Target: 2-thiouridine synthetase TtuA-like N-terminal LIM domain-containing protein: MRCHICGRKGAIFLPYLGKWLCEKHFLRMVRKRFGSNLRRFFKKGEALSLPKGKTLPEVVLRKLMEGKPFRFSRGRKVKADYLEKIANDILLSLFEGKFPKVTLKDKPLYNFRYEELKFFADLLGLKYEESYVRNELVEEVVKYKPGALFSLVGWFG
Starting binder, a 91-residue minibinder and the first reference: MSKHQHEQLMEALGVFMEAYKVNKELEAERDKDGSKEAKRLIKKLEKARKEAAFAMQKVHQAPEPDKKLDKKLKKALKGLQDVVEEYEASK

Predicted structure:
């Protein structure tokens, strides 16, 4: 139960990596992953419209956007959709006999698990409304392989 | 979800993912040169995909396990796999 980066006490386990992170390296990982997504999806100085709701993903999205080089106004809508939410939409589409239409470029949280968003928010003392809806199909995919949701979203995204 | 239901879900998902990949390749061929074979296989794949999805919905919506629904699902997934294999053999 030790952080794979520094050897300090692990605070969260990342099953898709098979590794523990301490609080410090978890927060660093979150900020680095989010920053990478922003650079891939948006242009510096772009006008972005952030969601205003109180759900965990929305609160975390707004927190991570603080200090970022964008204009926060009426503009391109940014969505707080996270890994399990997008995976659920994909699975529902497939079982309706449709090919999923997934746009990742407006979803900078697309590769964050709900648990990771929750741990981030709790570490920072953020207040939020719980919004996780148990999804039986998503849970079965995760049981198959720890990283299966990332593969699923990447495949259709 | 039972172990049996889990295995059915994973099998169906794998087949749908292969069908999706094949459909993307066929759409590219259709869009590039208007291939009549690509158009034919896209339609065949769509029919097979919808039949498999319907069978899967019936299995998951059933109040109790049902051997007849399981058999229909297996047959529908096989039909979808056959279209995928038809395309792969023609490349």
């Amino acid at each position: 139960m030790r952080c794979h980066i520094c050897g300090r006490k692990g605070a969260i386990f990342l099953p898709y990596l098979g590794k523990w992170l301490c609080e410090k390296h978890f927060l660093r990982m979150v900020r680095k992953r989010f920053g990478s997504n922003l650079r891939r999806f948006f242009k510096k100085g772009e006008a972005l419209s952030l969601p205003k709701g109180k759900t965990l993903p929305e609160v975390v999205l707004r927190k991570l956007m603080e200090g970022k080089p964008f204009r926060f106004s009426r503009g391109r809508k940014v969505k707080a959709d996270y890994l399990e939410k997008i995976a659920n939409d994909i699975l529902l589409s497939l079982f309706e006999g449709k090919f999923p239409k997934v746009t990742l470029k407006d979803k900078p949280l697309y590769n964050f698990r709900y648990e990771e968003l929750k741990f981030f928010a709790d570490l920072l003392g953020l207040k939020y409304e719980e919004s996780y809806v148990r999804n039986e199909l998503v849970e079965e995919v995760v049981k198959y392989k720890p990283g299966a949701l990332f593969s699923l979203v990447g495949w259709f995204g | 979800m039972s172990k049996h239901q889990h295995e059915q879900l994973m099998e169906a998902l794998g087949v749908f993912m292969e069908a999706y990949k094949v459909n993307k390749e066929l759409e590219a061929e259709r869009d590039k040169d208007g291939s009549k074979e690509a158009k034919r296989l896209i339609k065949k794949l769509e029919k097979a995909r919808k039949e498999a999805a319907f069978a899967m919905q019936k299995v998951h919506q059933a109040p109790e396990p049902d051997k007849k629904l399981d058999k229909k699902l297996k047959k529908a997934l096989k039909g979808l796999q056959d279209v995928v294999e038809e395309y792969e053999a023609s490349k």
The structures and binding effects described here were all computed; none was measured.

## Variant 1: Met17 to Gln, Lys50 to Arg

This variant paired the edits Met17 to Gln and Lys50 to Arg, and was expected to reduce affinity. In the reference, Met17, on the binder's first helix, lay against the target's Trp155 and Phe156, and its backbone hydrogen-bonded to Trp155. Lys50, on the second helix, only grazed the target's Gly97. The prediction did not settle on a binding pose for the variant, so its new contacts are unknown. Gln's polar side chain probably suits two large aromatic rings less well than Met's. The reference stayed as it was.

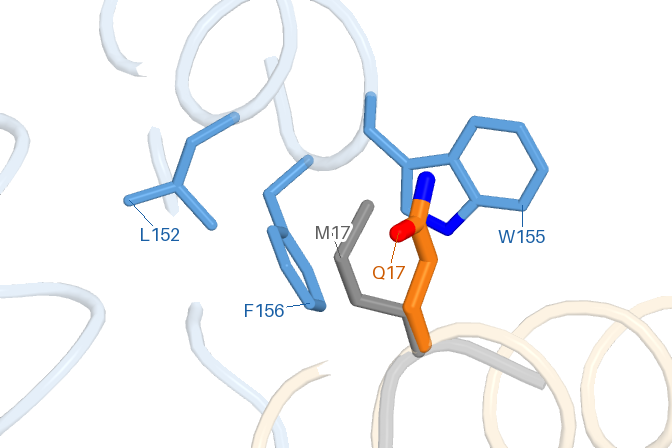
Met17 to Gln, laid onto the reference pose, with target residues Leu152, Trp155 and Phe156; the old side chain is gray, the new one orange and the target blue. Throughout, dashed lines are the polar contacts of just the one model drawn; the text follows the consensus of the predictions, so the two can differ.

## Variant 2: Asn23 to Asp, Gln57 to Glu

Asn23 to Asp and Gln57 to Glu each swapped an amide for an acid, and together they scored below the reference in the predictions. Asn23, on helix 1, had rested against the target's Phe99. Gln57, on helix 2, touched Phe95 and used its side chain to hydrogen-bond to that residue's backbone. No dependable pose emerged for the variant. A likely cost was the negative charge brought to Phe95, next to the target's own Glu96. Neither edit was kept.

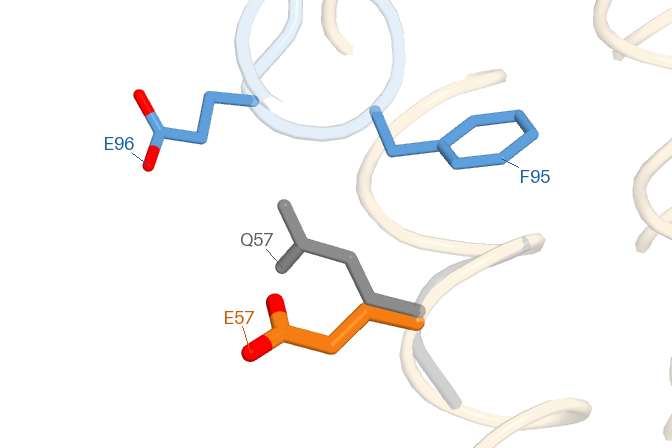
Gln57 to Glu, laid onto the reference pose, beside target residues Phe95 and Glu96.

## Variant 3: Arg49 to Ala, Ala53 to Glu

With Arg49 to Ala and Ala53 to Glu, both on helix 2, the variant was expected to reduce affinity. The Arg49 side chain had hydrogen-bonded to the backbone of the target's Gly97 and lain along Phe99, while Ala53 sat against Phe95. The new interface could not be modelled with confidence. Ala has no side-chain group to replace Arg's hydrogen bond, which may account for part of the loss; the share due to Glu53 can't be separated. The reference was unchanged.

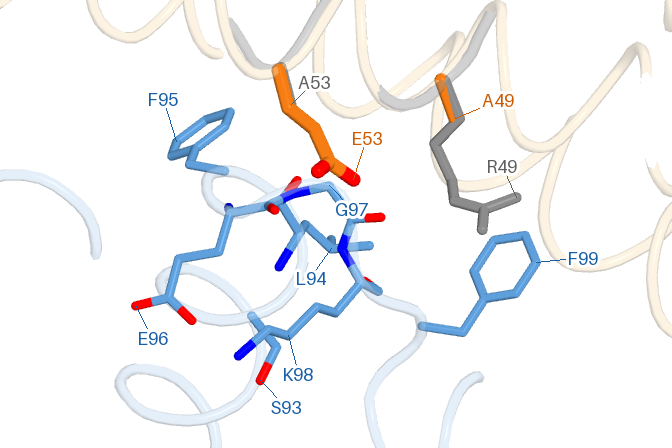
Arg49 to Ala and Ala53 to Glu, laid onto the reference pose, with target residues Ser93 to Phe99.

## Variant 4: Ala19 to Arg, Arg49 to Val

Ala19 to Arg and Arg49 to Val together scored below the reference, by prediction. Ala19, on helix 1, had been only marginally in contact with the target's Phe99. Arg49 again held the hydrogen bond to Gly97's backbone and the contact with Phe99. The variant's pose was too uncertain to read. Val is hydrophobic and cannot make that side-chain hydrogen bond, a plausible reason for the drop. Both edits were dropped.

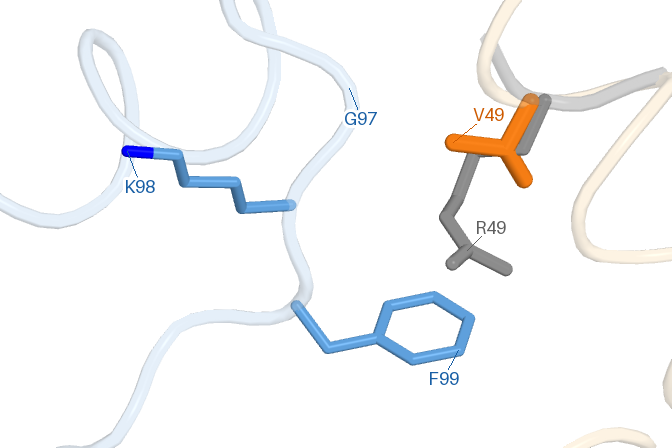
Arg49 to Val, laid onto the reference pose, with target residues Gly97, Lys98 and Phe99.

## Variant 5: Ala19 to Phe, Tyr20 to Asn

The neighboring edits Ala19 to Phe and Tyr20 to Asn were expected to reduce affinity. Tyr20 had met three of the target's aromatic residues, Phe99, Trp155 and Phe156, whereas Ala19 made only slight contact with Phe99. The model gave no reliable arrangement for the new side chains. Asn is smaller than Tyr and has no ring, so it probably filled this aromatic site poorly, though the added Phe19 may also have played a part. The reference carried on.

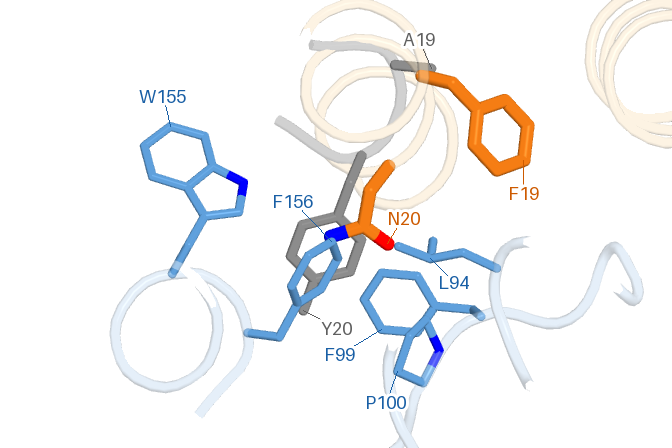
Ala19 to Phe and Tyr20 to Asn, with target residues Leu94, Phe99, Pro100, Trp155 and Phe156.

## Variant 6: Met1 to Leu, Ala12 to Gln

Met1 to Leu and Ala12 to Gln gave a variant predicted to score below the reference. Met1, in the loop before helix 1, had lain against the target's Glu136 and Glu140. Ala12 came just within reach of Phe95. The variant's pose was not trustworthy, and the old contacts don't explain the result: Leu is much like Met, and Ala12 was contributing little. Neither edit was carried forward.

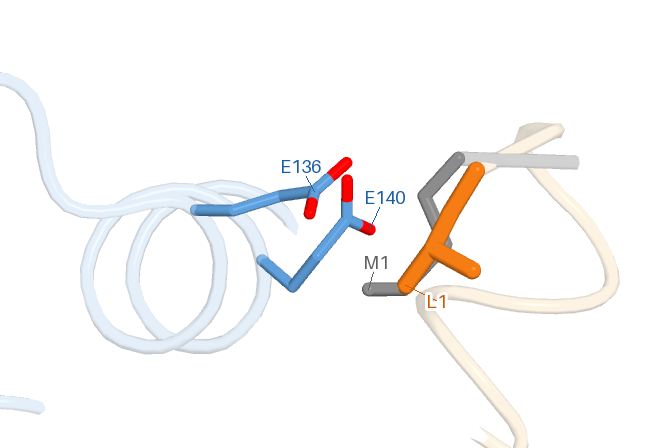
Met1 to Leu, laid onto the reference pose, with target residues Glu136 and Glu140.

## Variant 7: Asn23 to Val, Gln57 to Val

Here Asn23 to Val was joined by Gln57 to Val, and the pair was expected to reduce affinity. The sites were those of variant 2: Asn23 against the target's Phe99, and Gln57 against Phe95 with a side-chain hydrogen bond to its backbone. Once more, no pose could be relied on. Val adds no charge, but it cannot form Gln57's hydrogen bond, which may be what was missed. The reference kept both original residues.

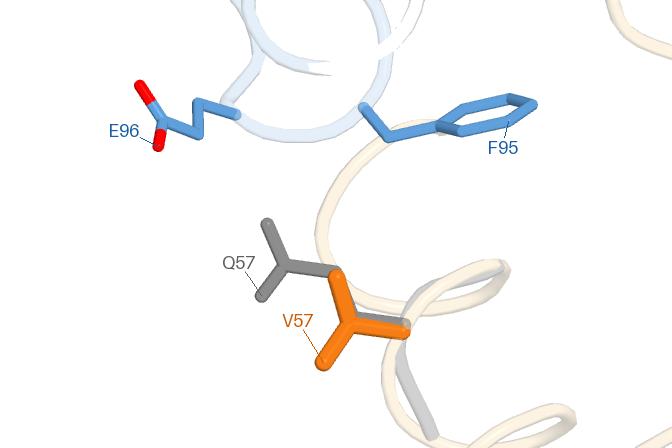
Gln57 to Val, laid onto the reference pose, with target residues Phe95 and Glu96.

## Variant 8: Met1 to Leu, Gln57 to Met

This variant combined Met1 to Leu with Gln57 to Met and scored below the reference in the predictions. Met1 had touched the target's Glu136 and Glu140, and Gln57 had contacted and hydrogen-bonded to Phe95. The new contacts could not be resolved. Met is closer to Gln in length than Val is, yet it too lacks a side-chain group for that hydrogen bond, so the same loss may apply. The reference did not change.

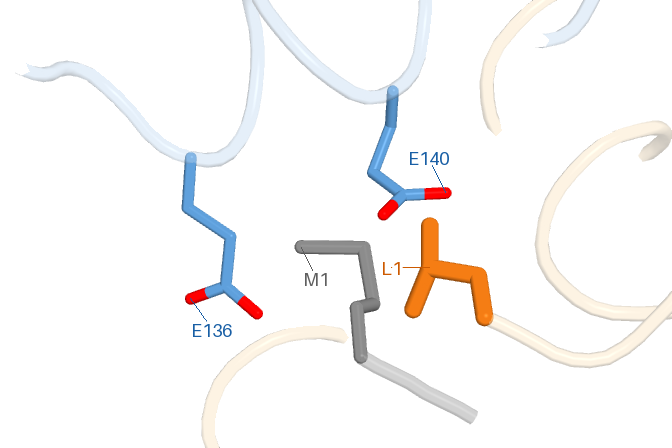
Met1 to Leu, with target residues Glu136 and Glu140.

## Variant 9: His6 to Lys, Leu13 to Arg

His6 to Lys and Leu13 to Arg, both on helix 1, were expected to reduce affinity. His6 had hydrogen-bonded to the target's Glu140 and rested against Lys143 and Tyr144. Leu13 had sat on Leu91. The modelled pose was not secure enough to show what replaced these contacts. A charged Arg facing Leu91 looks like a poor exchange for Leu, but Lys6 was changed at the same time. Both edits were set aside.

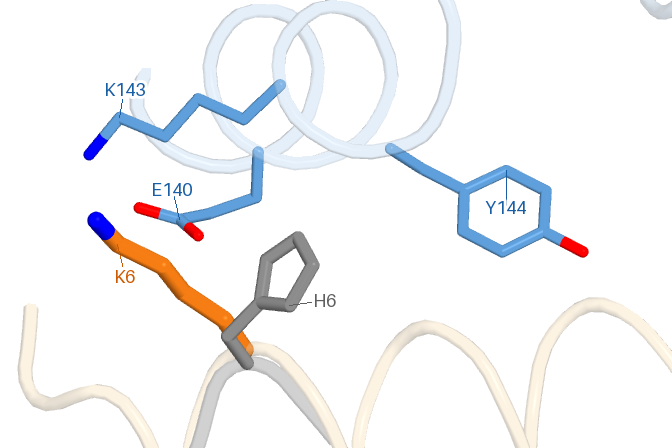
His6 to Lys, laid onto the reference pose, with target residues Glu140, Lys143 and Tyr144.

## Variant 10: Ser2 to Asn, His6 to Tyr

Ser2 to Asn and His6 to Tyr together were expected to enhance affinity, by a large margin. His6 lost its hydrogen bond to the target's Glu140, but Tyr6 lay against Tyr144, Lys145 and Ala148. Asn2 made only slight contact with Tyr144, where Ser2 had no steady contact. The whole pose shifted: Met1 moved off Glu136 and onto Val141 and Tyr144, and Lys3 also reached Tyr144. Tyr's larger aromatic surface probably suits this patch, though the pair was not separated. This variant became the reference, carrying Asn2 and Tyr6 forward.

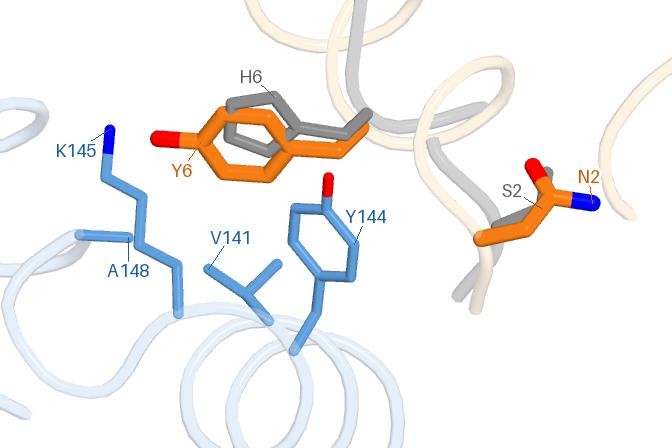
Ser2 to Asn and His6 to Tyr, with the old binder laid onto the new pose, and target residues Val141, Tyr144, Lys145 and Ala148.

## Variant 11: Met1 to Ile, Tyr20 to Glu

Met1 to Ile and Tyr20 to Glu yielded a variant predicted to score below the new reference. Ile1 kept Met1's contacts with the target's Glu140, Val141 and Tyr144, and its backbone gained a hydrogen bond to Glu140. Position 20 still touched Phe99, and Tyr6 added a contact with Val141. Contact lists alone therefore don't explain the drop. A charged Glu may simply be a weaker partner for Phe99 than an aromatic Tyr. The reference kept Met1 and Tyr20.

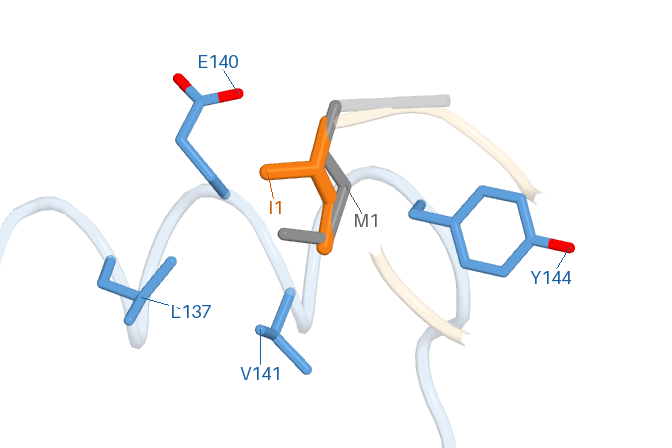
Met1 to Ile, with target residues Leu137, Glu140, Val141 and Tyr144.

## Variant 12: Leu13 to Val, Gln57 to Phe

Leu13 to Val with Gln57 to Phe scored far below the reference in the predictions. In the shifted pose, Leu13 lay against the target's Leu152, and Gln57 still hydrogen-bonded to the backbone of Phe95. The variant itself had no pose worth interpreting. Phe57 could offer a ring to Phe95 but not a side-chain hydrogen bond, which may have mattered; Val13 can't be ruled out as a contributor. Neither was adopted.

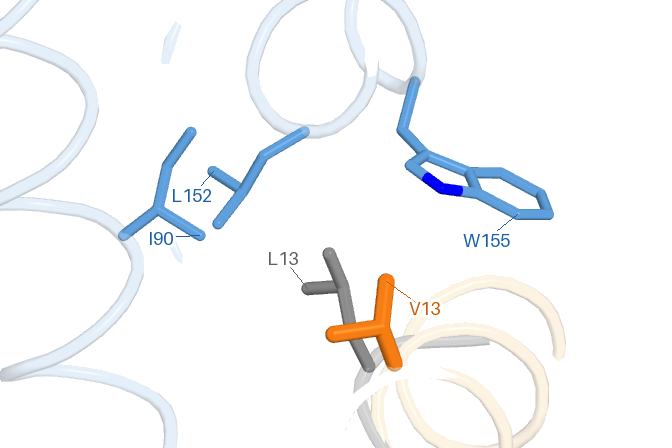
Leu13 to Val, laid onto the reference pose, with target residues Ile90, Leu152 and Trp155.

## Variant 13: Tyr6 to Glu, Arg49 to Val

Tyr6 to Glu and Arg49 to Val were together expected to reduce affinity greatly. The edits struck two separate parts of the interface: Tyr6 against the target's Tyr144, Lys145 and Ala148, and Arg49 on Gly97 and Phe99, with its side-chain hydrogen bond to Gly97's backbone. The model could not place the variant firmly. Losing both an aromatic ring and a hydrogen-bonding side chain would fit the size of the drop. The reference held.

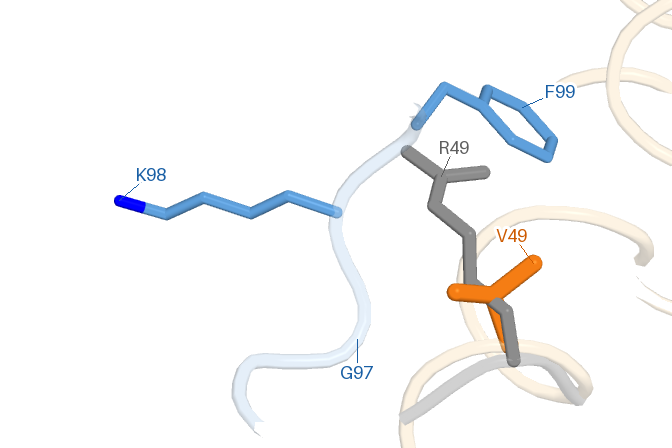
Arg49 to Val, laid onto the reference pose, with target residues Gly97, Lys98 and Phe99.

## Variant 14: Asn2 to Ser, Ala53 to Val

Asn2 to Ser, which restored the starting residue, was combined with Ala53 to Val, and the variant scored far below the reference by prediction. Asn2 had made only slight contact with the target's Tyr144; Ala53 sat directly against Phe95. How the variant would sit on the target was left unclear. Val is bulkier than Ala and may have crowded Phe95, but the effect of Ser2 was not isolated. The reference kept Asn2 and Ala53.

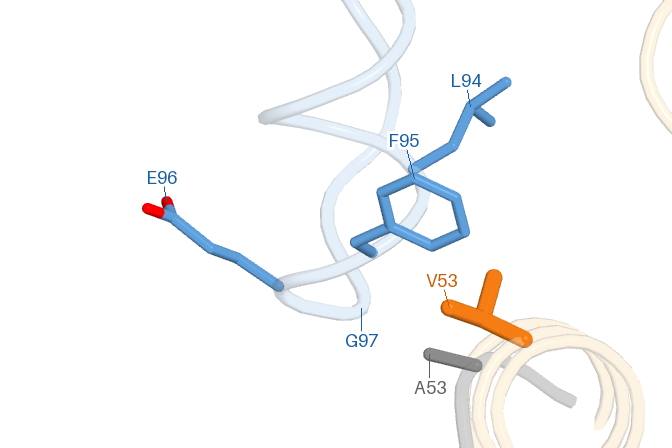
Ala53 to Val, with target residues Leu94, Phe95, Glu96 and Gly97.

## Variant 15: Tyr6 to His, Asp33 to Thr

Tyr6 to His, another return to the starting residue, came with Asp33 to Thr; a large reduction in affinity was expected. His6 regained its hydrogen bond to the target's Glu140 and kept Tyr144, but lost Lys145 and Ala148. The pose shifted again, and Met1 and Lys3 let go of Tyr144. Position 33 had no steady contact with the target before or after. The loss of Tyr's broader aromatic contact is the likelier cause, though an indirect effect of Thr33 remains possible. Tyr6 and Asp33 stayed.

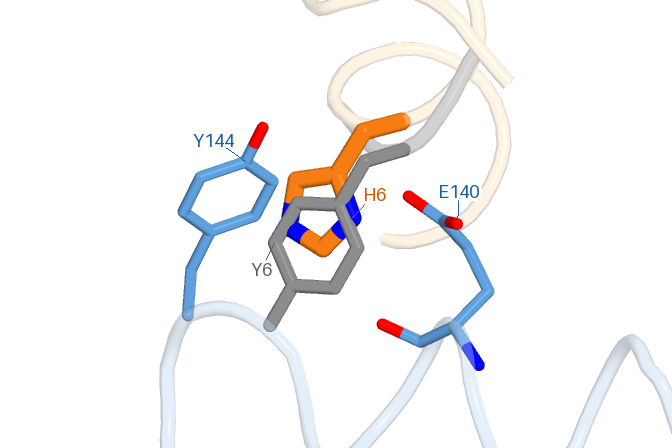
Tyr6 to His, with the old binder laid onto the new pose, and target residues Glu140 and Tyr144.

## Variant 16: Ala53 to Val, Met56 to Val

Ala53 to Val and Met56 to Val, both on helix 2, scored far below the reference in the predictions. Both original residues had lain against the target's Phe95. No firm pose was found for the replacements. The pair added bulk at 53 and shortened the side chain at 56, so a poorer fit around Phe95 is a reasonable inference, without showing which edit mattered more. The reference was left alone.

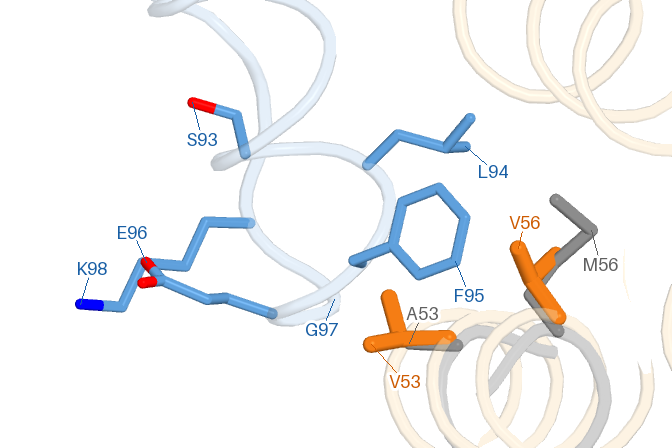
Ala53 to Val and Met56 to Val, laid onto the reference pose, with target residues Ser93 to Lys98.

## Variant 17: Leu13 to Val, His60 to Phe

Leu13 to Val, seen earlier in other company, was paired with His60 to Phe, and this variant was expected to enhance affinity. Leu13 had contacted the target's Leu152; Val13 touched Leu94, Leu152 and Trp155. Position 60, on helix 2, lay against Phe95 both before and after. Leu9 exchanged Leu91 for Leu137. Phe's more hydrophobic ring may suit Phe95 better than His did, but the gain belongs to the pair. Val13 and Phe60 joined Asn2 and Tyr6 in the reference.

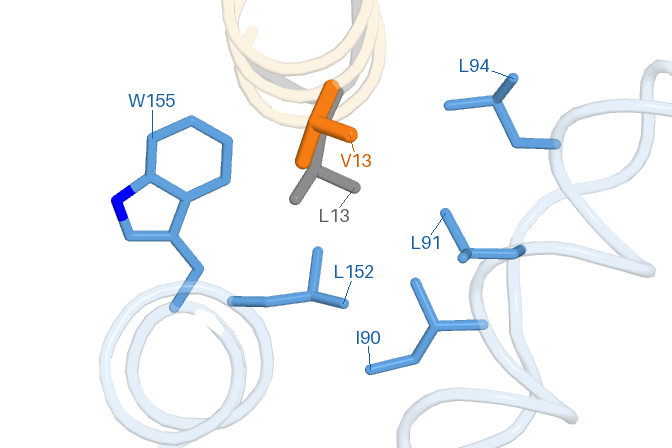
Leu13 to Val, with target residues Ile90, Leu91, Leu94, Leu152 and Trp155.

## Variant 18: Leu9 to Phe, Val13 to Asn

With Leu9 to Phe and Val13 to Asn, the variant scored far below the reference, again by prediction. Leu9 had rested on the target's Leu137, and Val13 on Leu94, Leu152 and Trp155. The variant's own contacts could not be determined. Polar Asn is a doubtful match for that hydrophobic group, while the larger Phe9 may also have disturbed the fit. Neither edit was kept.

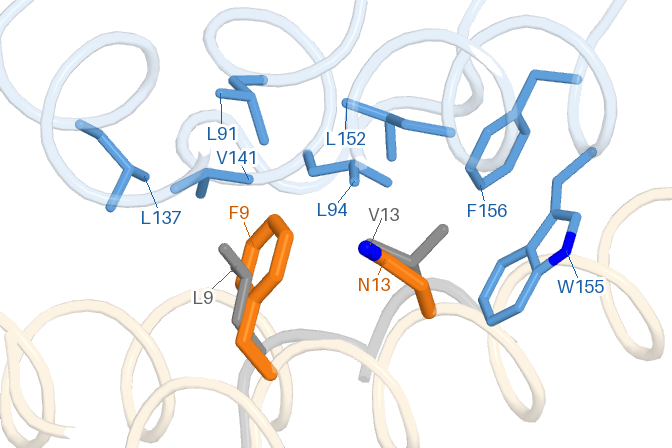
Leu9 to Phe and Val13 to Asn, with target residues Leu91, Leu94, Leu137, Val141, Leu152, Trp155 and Phe156.

## The final design

The best design overall was variant 17, which carried Asn2, Tyr6, Val13 and Phe60. It was predicted to bind far better than the starting binder, with a confidently modelled interface.

Final design: MNKHQYEQLMEAVGVFMEAYKVNKELEAERDKDGSKEAKRLIKKLEKARKEAAFAMQKVFQAPEPDKKLDKKLKKALKGLQDVVEEYEASK

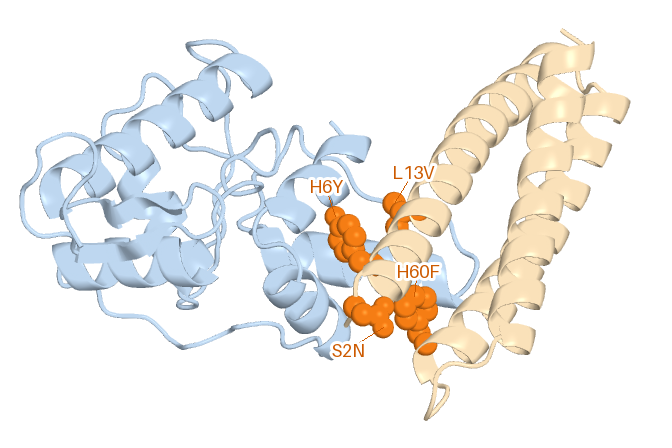
The whole final complex, with the target in pale blue, the binder in pale orange and the side chains that differ from the start as orange spheres.

## What this target wants from a binder

The predictions favor an aromatic residue at binder position 6, against the target's Tyr144, Lys145 and Ala148. Tyr arrived with a large gain, and variants replacing it with Glu or His fell far behind, though always alongside another edit. Along the rest of helix 1, they favor hydrophobic side chains at 9, 13 and 17, facing the target's Leu94, Leu137, Leu152, Trp155 and Phe156. Position 13 worked with Leu or Val, while Arg and Asn appeared only in losing pairs. Tyr20 is best left aromatic beside Phe99.

Helix 2 seems to need two hydrogen-bonding side chains, Arg49 to the backbone of Gly97 and Gln57 to that of Phe95. Every replacement tried at either position lost, but never alone. Around Phe95, the predictions favor small Ala53, the longer Met56 and, more tentatively, Phe60.

What to avoid, then, is charged or polar residues against the hydrophobic patches, extra bulk at 53, and hydrophobic substitutes for Arg49 or Gln57. Met1 is less clear: Leu and Ile both appeared in losing pairs, without a contact that explains why.